# Designing an antibody Fv against an antibiotic biosynthesis monooxygenase

The target, from Micromonosporaceae: MAFIQIIEYQTDQPDAVQALADQMRSESEASGTAPRFTTLVRGKDRDKANSYVTIVEFPTYADAEASNDDPQVQAFAAAMQNLATAPPRFLNLDVIDRYPA

The starting Fv: VH: EVQLQESGPSLVKPSQTLSLTCSVTGDSKRELLWSWIRKFPGNKLEYMGYIILDVLTFYHPSLKSRISITRDTSKNQYYLQLNSVTTEDTATYYCASGAPYVWGAGTTVTVSS VL: DIVLTQSPATLSVTPGDSVSLSCRASQSVQGFLHWYQQKSHESPRLLIKYAKKLESGIPSRFSGSGSGTDFTLSINSVETEDFGMYFCQQPILAPDTFGGGTKLEIK

Predicted complex (target, then binder):
């Protein structure tokens, strides 16, 4: 039902990533385009240098798949691929439990 | 649907600057990612770089010292400038939008004396 | 840079044959591989995105498979309109790179 994608990436330019994220949100708001995801969290790994994780949840896998055709998603992904120092790792999860509900 | 058309000179002399324009028509206002790609004789494709909106650029490291990509949102155009060209810059140049790419028609540029 | 190696360089077939084109990456690109077709005097056209997903408007005789480093584009029953160049592309790590291409030509 619900779907979570986890994106593990490494960068030596975390401020550029934040600026990119802020700019993409601003463009989405200005265009009136609602994101397909319900939650997006970005964290820094406390134990691994230059290592970060994005956790994004969608109502369904189909919503996640459709997001790949969105211009803002395509632009963000392109910029992230240039800001990352290694290929990101993707984990694709069907949600089987949630607490609190 | 987005449509892309390259324009500019077909012949440029060595050491000069190559300047190309990509004119964008159709439903382009939602597109954010604008790229330049070239194909050398022999069918080798090289990604040159992009501009996102009109502020964020990426340039292929081998071109970084001589390439500039800019955009004019009011004209719905974006531009390639490649300085100090040599005969090795002879190629068909494409503009492209999105990811995966939607390609323009392409324009062939010969660098020759 | 991630190197994509396409084989064979040229594939000569008769219309109606089924064929497979190979793309091998120098390191894992996971599922991030796109396939384009370029016919003579035309711009490239997207066929398959994310290794396996057929682009809207592309005939179902085209399909893609693979993950990691080994990828295949398959054409079931080649038609005369299918002759031309085929390129793979990875977008997982900059700079984006393309394979050297496979030329599909009439026997």
């Amino acid at each position: 039902m619900a779907f979570i994608q986890i994106i593990e990436y490494q960068t030596d330019q975390p401020d550029a990533v934040q600026a990119l994220a802020d700019q993409m949100r601003s463009e989405s708001e200005a265009s009136g385009t609602a994101p397909r995801f319900t939650t997006l969290v970005r964290g820094k790994d406390r134990d691994k240098a230059n290592s970060y994780v994005t956790i994004v949840e969608f109502p369904t896998y189909a919503d996640a798949e459709a997001s790949n055709d969105d211009p803002q998603v395509q632009a963000f992904a392109a910029a992230m691929q240039n800001l990352a120092t290694a290929p990101p790792r993707f984990l694709n999860l069907d949600v089987i439990d949630r607490y609190p509900a | 649907e987005v449509q892309l058309q390259e324009s500019g000179p077909s012949l440029v002399k060595p050491s000069q600057t190559l300047s190309l324009t990509c004119s964008v028509t159709g439903d382009s206002k939602r597109e954010l990612l604008w790229s330049w790609i070239r194909k050398f004789p022999g069918n080798k494709l090289e990604y040159m770089g992009y501009i996102i909106l009109d502020v964020l650029t990426f340039y292929h490291p081998s071109l970084k010292s001589r390439i500039s990509i800019t955009r004019d949102t009011s004209k719905n155009q974006y531009y390639l400038q490649l300085n100090s060209v040599t005969t090795e810059d002879t190629a068909t140049y494409y503009c492209a939008s999105g990811a995966p790419y939607v390609w323009g028609a392409g324009t062939t540029v010969t660098v020759s004396s | 840079d991630i190197v994509l190696t396409q084989s064979p360089a040229t594939l000569s077939v008769t219309p109606g044959d089924s064929v497979s084109l190979s793309c091998r990456a120098s390191q894992s690109v996971q599922g991030f591989l796109h396939w384009y077709q370029q016919k003579s005097h035309e711009s490239p056209r997207l066929l398959i995105k994310y290794a396996k997903k057929l682009e809207s408007g592309i005939p179902s005789r085209f399909s893609g498979s693979g993950s990691g480093t080994d990828f295949t584009l398959s054409i079931n029953s080649v038609e005369t309109e299918d002759f031309g160049m085929y390129f793979c592309q990875q977008p997982i790590l900059a700079p984006d790179t393309f394979g050297g291409g496979t030329k599909l030509e009439i026997k």

The site spans helical target residues within 20–27 and 65–82, a loop from Ala84 to Pro88, and a strand carrying Arg89 and Phe90. Binder residues are marked HC (heavy chain) or LC (light chain), and unmarked residues belong to the target. Numbering is sequential along each chain.

All structures and outcomes here are computed, and none is measured. Each mutant is compared with the baseline, the best design so far.

## 1. HC Tyr50Phe

Binding-wise, HC Tyr50Phe is predicted to be an improvement. In CDR-H2, tyrosine packs against Ala78 and Asn82 and hydrogen-bonds to the latter. Phenylalanine keeps only Ala78, while HC Leu53 gains Met24 and HC Phe58 gains Ala79. A purely nonpolar ring may settle better against this alanine-rich helix. This becomes the baseline.

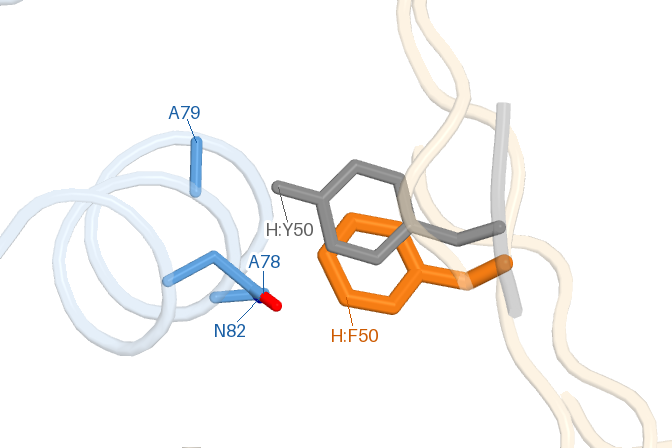
HC Tyr50Phe, with the old side chain gray, the new one orange, and target Ala78, Ala79 and Asn82 blue. These views use one predicted model apiece and draw its polar contacts as dashes; the text goes by what most predictions agree on, which may be fewer bonds.

## 2. HC Phe58Val

If HC Phe58Val is introduced, binding is expected to weaken. The CDR-H2 ring reaches Ala79, Asn82 and Leu83, whereas valine reaches only Asn82. It is probably too short to cover the helix end.

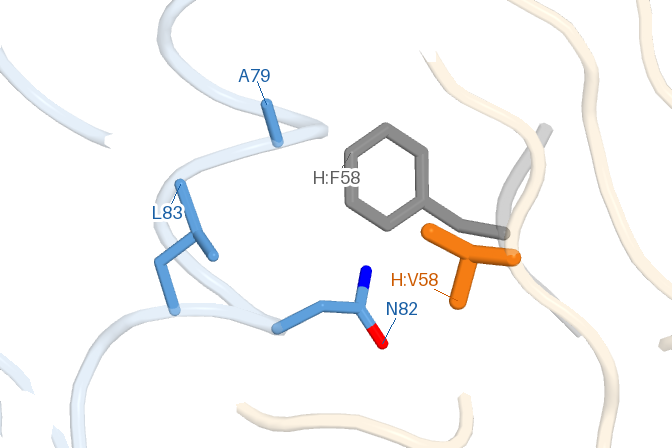
HC Phe58Val beside Ala79, Asn82 and Leu83.

## 3. HC Ile52Leu + LC Pro91Glu + LC Asp96His

With these three substitutions, predicted binding worsens sharply. In the baseline, HC Ile52 rests on Ala75, the LC Pro91 backbone hydrogen-bonds to Gln81, and LC Asp96 grazes Gln81. The mutant cannot be placed reliably on the target, so contacts cannot identify the cause.

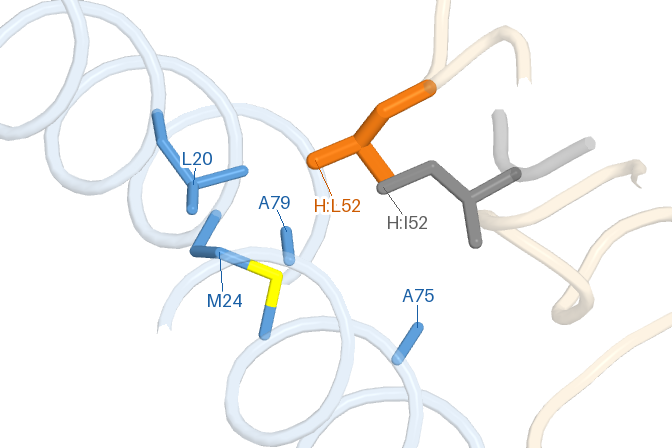
HC Ile52Leu near Leu20, Met24, Ala75 and Ala79.

## 4. LC Gln30Val + LC Leu93Asn + LC Ala94Gln

Carrying this trio, the modelled complex appears far less stable, and its geometry is uncertain. Originally, LC Gln30 hydrogen-bonds to the Phe90 backbone, LC Leu93 covers Ala84, Ala86 and Pro87, and LC Ala94 makes a backbone hydrogen bond with Gln81. Losing an amide, making a hydrophobic contact polar and crowding a close approach could each contribute.

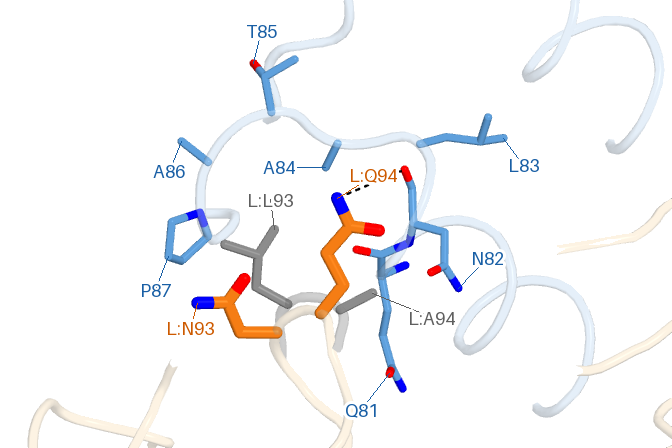
LC Leu93Asn + LC Ala94Gln along Gln81 to Pro87.

## 5. LC Lys53Arg + LC Leu93Trp + LC Asp96Trp

This mutant, set against the baseline, is a stronger predicted binder. In CDR-L2, LC Arg53 trades lysine's salt bridge with Glu65 for one with Asp69, while packing against Glu65 and hydrogen-bonding to its backbone. In CDR-L3, LC Trp93 adds Thr85 to leucine's loop contacts, and LC Trp96 lies against Ala78 and Gln81, where aspartate hardly reached.

The HC Thr57 backbone also gains a hydrogen bond to Asn82, although LC Pro91 loses its bond to Gln81. Broader coverage plausibly helps, but the credit cannot be divided. All three substitutions join the baseline.

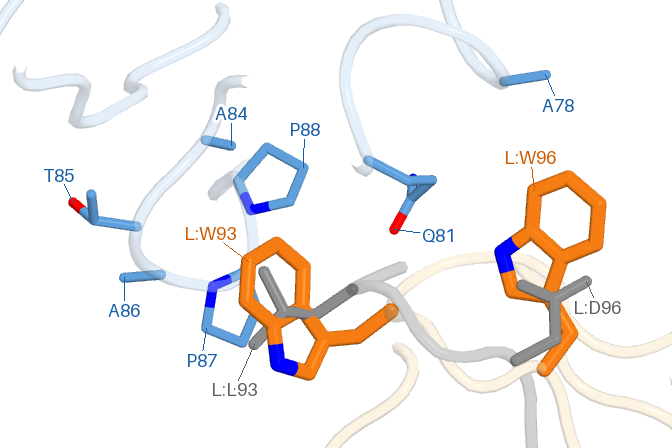
LC Leu93Trp + LC Asp96Trp against Ala78, Gln81 and Ala84 to Pro88.

## 6. HC Leu32Tyr + LC Gln30Asn + LC Phe32Lys

In predicted binding, this mutant is severely impaired. HC Tyr32 keeps leucine's contacts with Pro71, Gln72 and Ala75. In CDR-L1, the shorter LC Asn30 gives up backbone bonds to Pro88 and Phe90, instead touching Phe90 and bonding to Asn92. LC Lys32 abandons the aromatic contact with Phe90 and merely brushes Asn68. A looser hold on the strand may contribute.

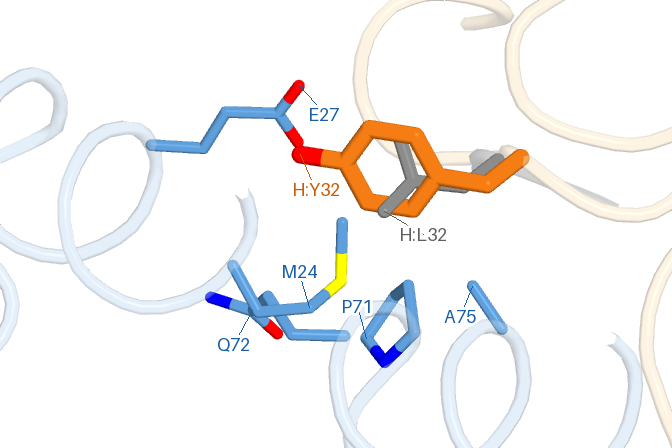
HC Leu32Tyr beside Pro71, Gln72 and Ala75.

## 7. HC Leu53Lys + LC Phe32Met + LC Trp93Ile

If these substitutions are introduced, binding is predicted to weaken. HC Lys53 forms a salt bridge with Glu27 in place of leucine's packing on Gln23, Met24 and Glu27. LC Met32 scarcely reaches Phe90, and LC Ile93 retains only Ala86 and Pro87. The new charge pair apparently cannot offset the combined loss of packing.

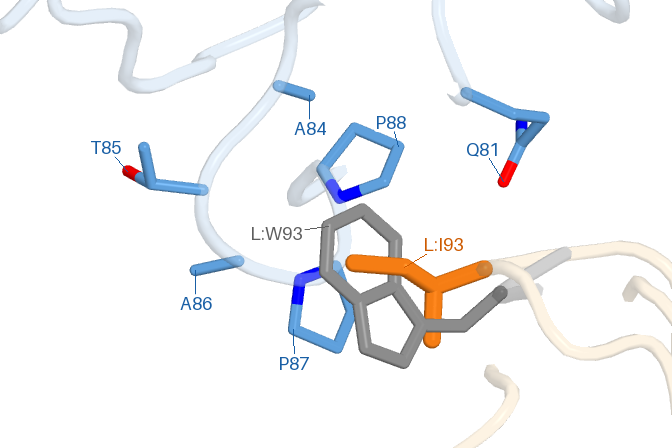
LC Trp93Ile beside Ala84 to Pro88.

## 8. HC Ile52Leu + LC Phe32Met + LC Ala94Arg

With this combination, computed binding worsens greatly, and no dependable arrangement emerges. The baseline has HC Ile52 on Ala75, Ala78 and Ala79, LC Phe32 on Phe90, and LC Ala94 against Gln81. Arginine may crowd that last site, but the other substitutions also appear in mutants that fare poorly.

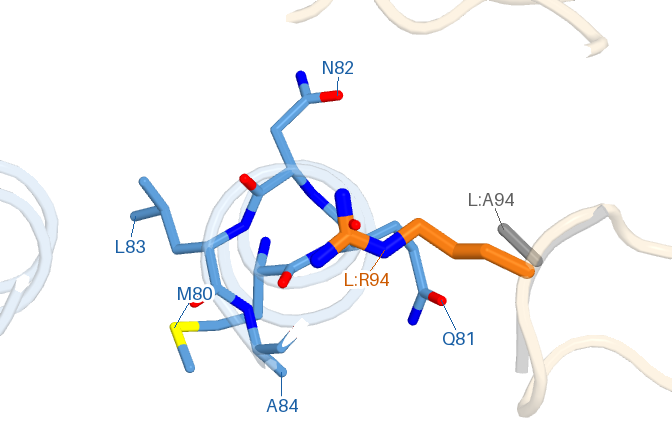
LC Ala94Arg overlaid on the baseline pose, near Met80 to Ala84.

## 9. LC Gln30Asn + LC Trp93Gly + LC Trp96Tyr

Carrying these changes, the complex appears much less stable in the prediction. LC Asn30 and LC Gly93 make no persistent contacts, releasing the strand backbone and the loop. LC Tyr96 hydrogen-bonds to Gln81 and Asn82 but leaves Ala78. These new bonds seem insufficient to replace what is lost.

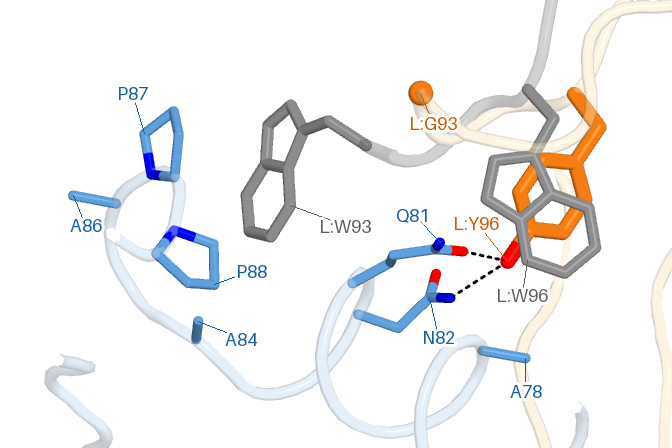
LC Trp93Gly + LC Trp96Tyr near Ala78, Gln81, Asn82 and Pro87.

## 10. HC Phe58His

The HC Phe58His mutant is predicted to bind about as well as the baseline. By now, phenylalanine only skims Asn82, while histidine packs against Gln81 and Asn82. Together with the valine result, this suggests that a ring suits the position, even a polar one. Phenylalanine stays.

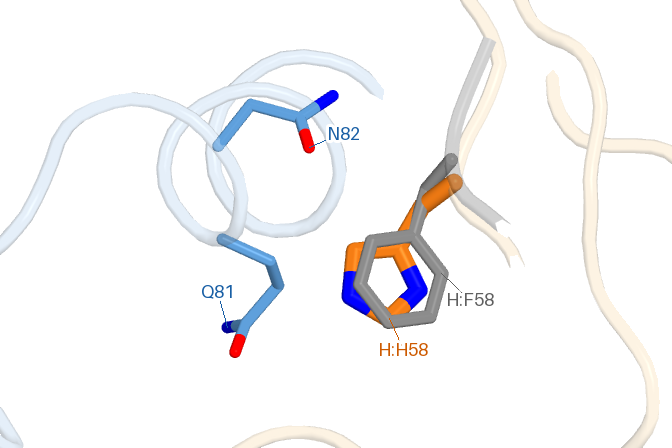
HC Phe58His beside Gln81 and Asn82.

## 11. HC Leu32Tyr

Binding-wise, HC Leu32Tyr alone is predicted to be impaired. Both CDR-H1 side chains touch Pro71, Gln72 and Ala75, so the contacts do not explain the loss. It is smaller than in mutant 6, suggesting that the two CDR-L1 substitutions there carry an additional cost.

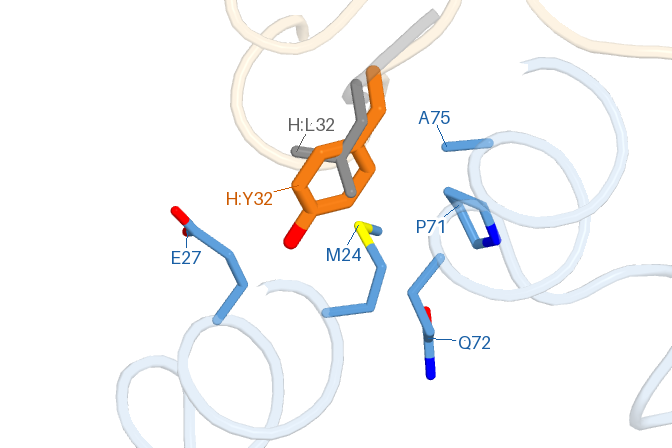
HC Leu32Tyr, as a single substitution, near Pro71, Gln72 and Ala75.

## 12. HC Phe50Ile

If HC Phe50Ile is introduced, modelled binding weakens. Isoleucine makes no lasting contact where the ring meets Ala78. HC Leu33 also leaves Ala78, and HC Leu53 shifts from Gln23 and Glu27 to Ala75. Hydrophobicity alone seems inadequate, and the ring's reach may keep its neighbours in position.

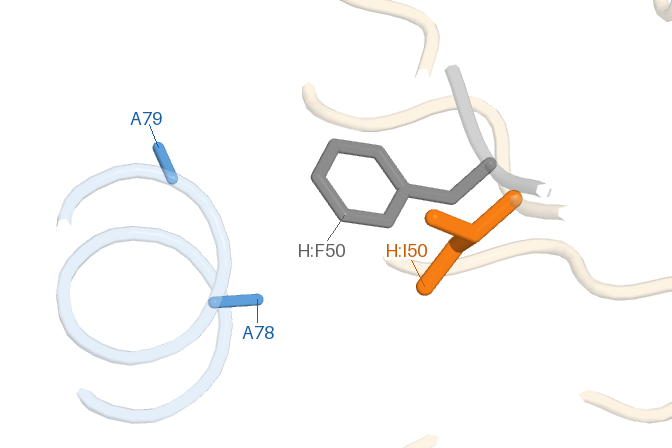
HC Phe50Ile facing Ala78 and Ala79.

## 13. HC Arg30Lys

With HC Arg30Lys, predicted binding holds. Both side chains only graze Pro71 from CDR-H1, so this conservative swap at the rim probably changes little. Arginine is retained.

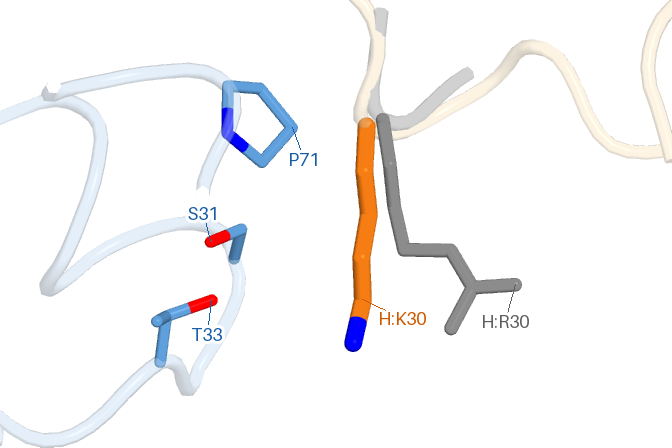
HC Arg30Lys near Ser31, Thr33 and Pro71.

## 14. HC Ile52Thr + HC Phe58Met + LC Tyr50Trp

With these three in place, the computed complex appears far less stable. The smaller, polar HC Thr52 keeps Ala79 but loses Ala75 and Ala78, and HC Leu53 slips off Gln23 and Glu27. HC Met58 packs against Gln81 and Asn82, while LC Trp50 meets Asn68 as tyrosine does. Uncovering the alanines is a plausible contributor.

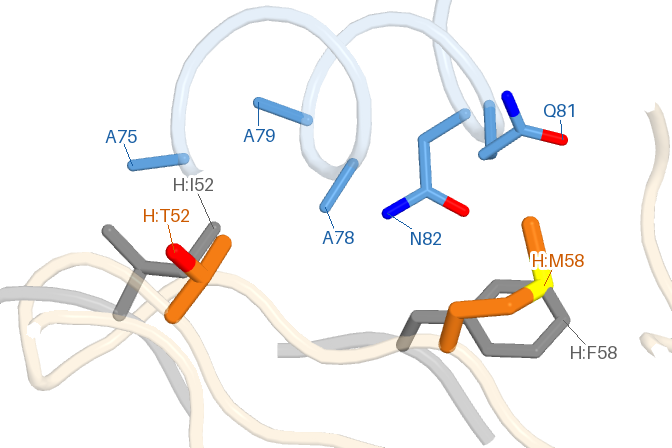
HC Ile52Thr + HC Phe58Met along Ala75, Ala78, Ala79, Gln81 and Asn82.

## 15. LC Arg53Ile

Set against the baseline, LC Arg53Ile is a weaker predicted binder. Isoleucine loses the Asp69 salt bridge and the bond to the Glu65 backbone, leaving only a faint touch on Glu65. Since lysine and arginine both form salt bridges here, this acidic patch appears to favor a long, positive side chain.

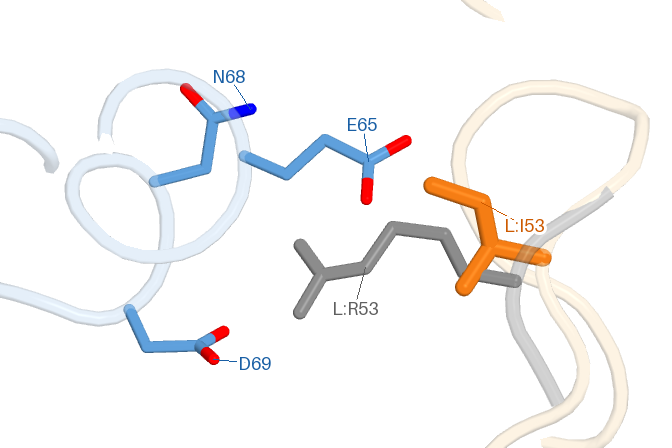
LC Arg53Ile facing Glu65, Asn68 and Asp69.

## 16. LC Tyr50Trp

For LC Tyr50Trp alone, predicted binding is impaired. Either CDR-L2 ring packs against Asn68, so the contacts offer no explanation. The drop is smaller than in mutant 14, implying that the HC substitutions there add to the loss.

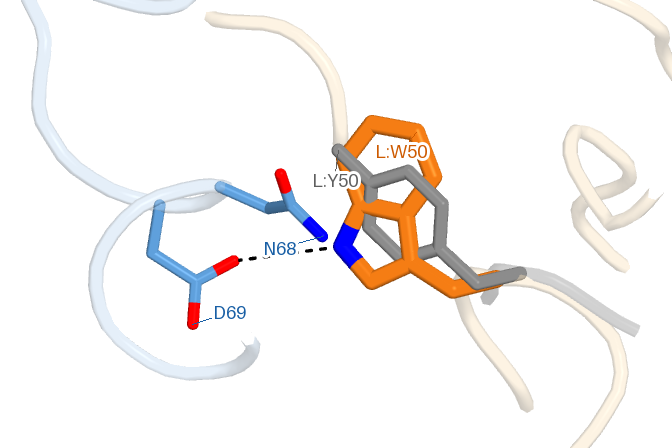
LC Tyr50Trp beside Asn68 and Asp69.

## What the target wants

The best design is mutant 5, carrying HC Tyr50Phe + LC Lys53Arg + LC Leu93Trp + LC Asp96Trp. Its interface is modelled confidently, and it is predicted to bind far better than the start.

Its sequence: VH: EVQLQESGPSLVKPSQTLSLTCSVTGDSKRELLWSWIRKFPGNKLEYMGFIILDVLTFYHPSLKSRISITRDTSKNQYYLQLNSVTTEDTATYYCASGAPYVWGAGTTVTVSS VL: DIVLTQSPATLSVTPGDSVSLSCRASQSVQGFLHWYQQKSHESPRLLIKYAKRLESGIPSRFSGSGSGTDFTLSINSVETEDFGMYFCQQPIWAPWTFGGGTKLEIK

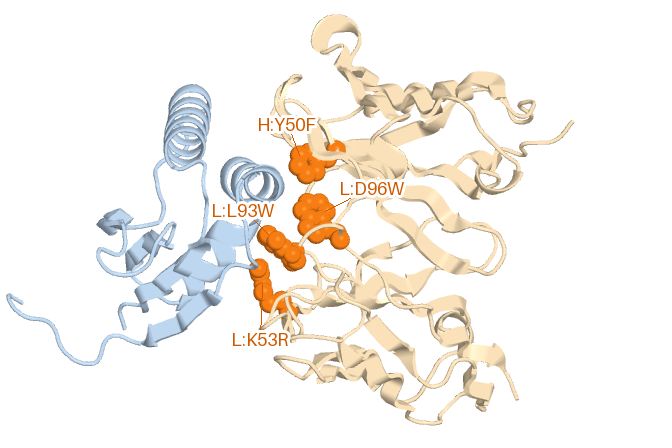
The final complex, with the target pale blue, the binder pale orange and the substituted side chains as orange spheres.

The predictions favor nonpolar cover for Ala75, Ala78 and Ala79, supplied by HC Phe50 and HC Ile52, with HC Leu32 and HC Leu53 alongside and a ring at HC 58. At Glu65 and Asp69, they favor positive charge, supplied by LC Lys49 and LC Arg53.

With support only from combined substitutions, they also favor tryptophans at LC 93 and LC 96 over the loop and helix end, a small LC Ala94 beside Gln81, and LC Gln30 and LC Phe32 along the strand.

They disfavor shrinking the rings at HC 50 or HC 58, removing the charge at LC 53, and enlarging HC Leu32 or LC Tyr50. Trading packing for a new hydrogen bond or salt bridge also tends to fare poorly in these models.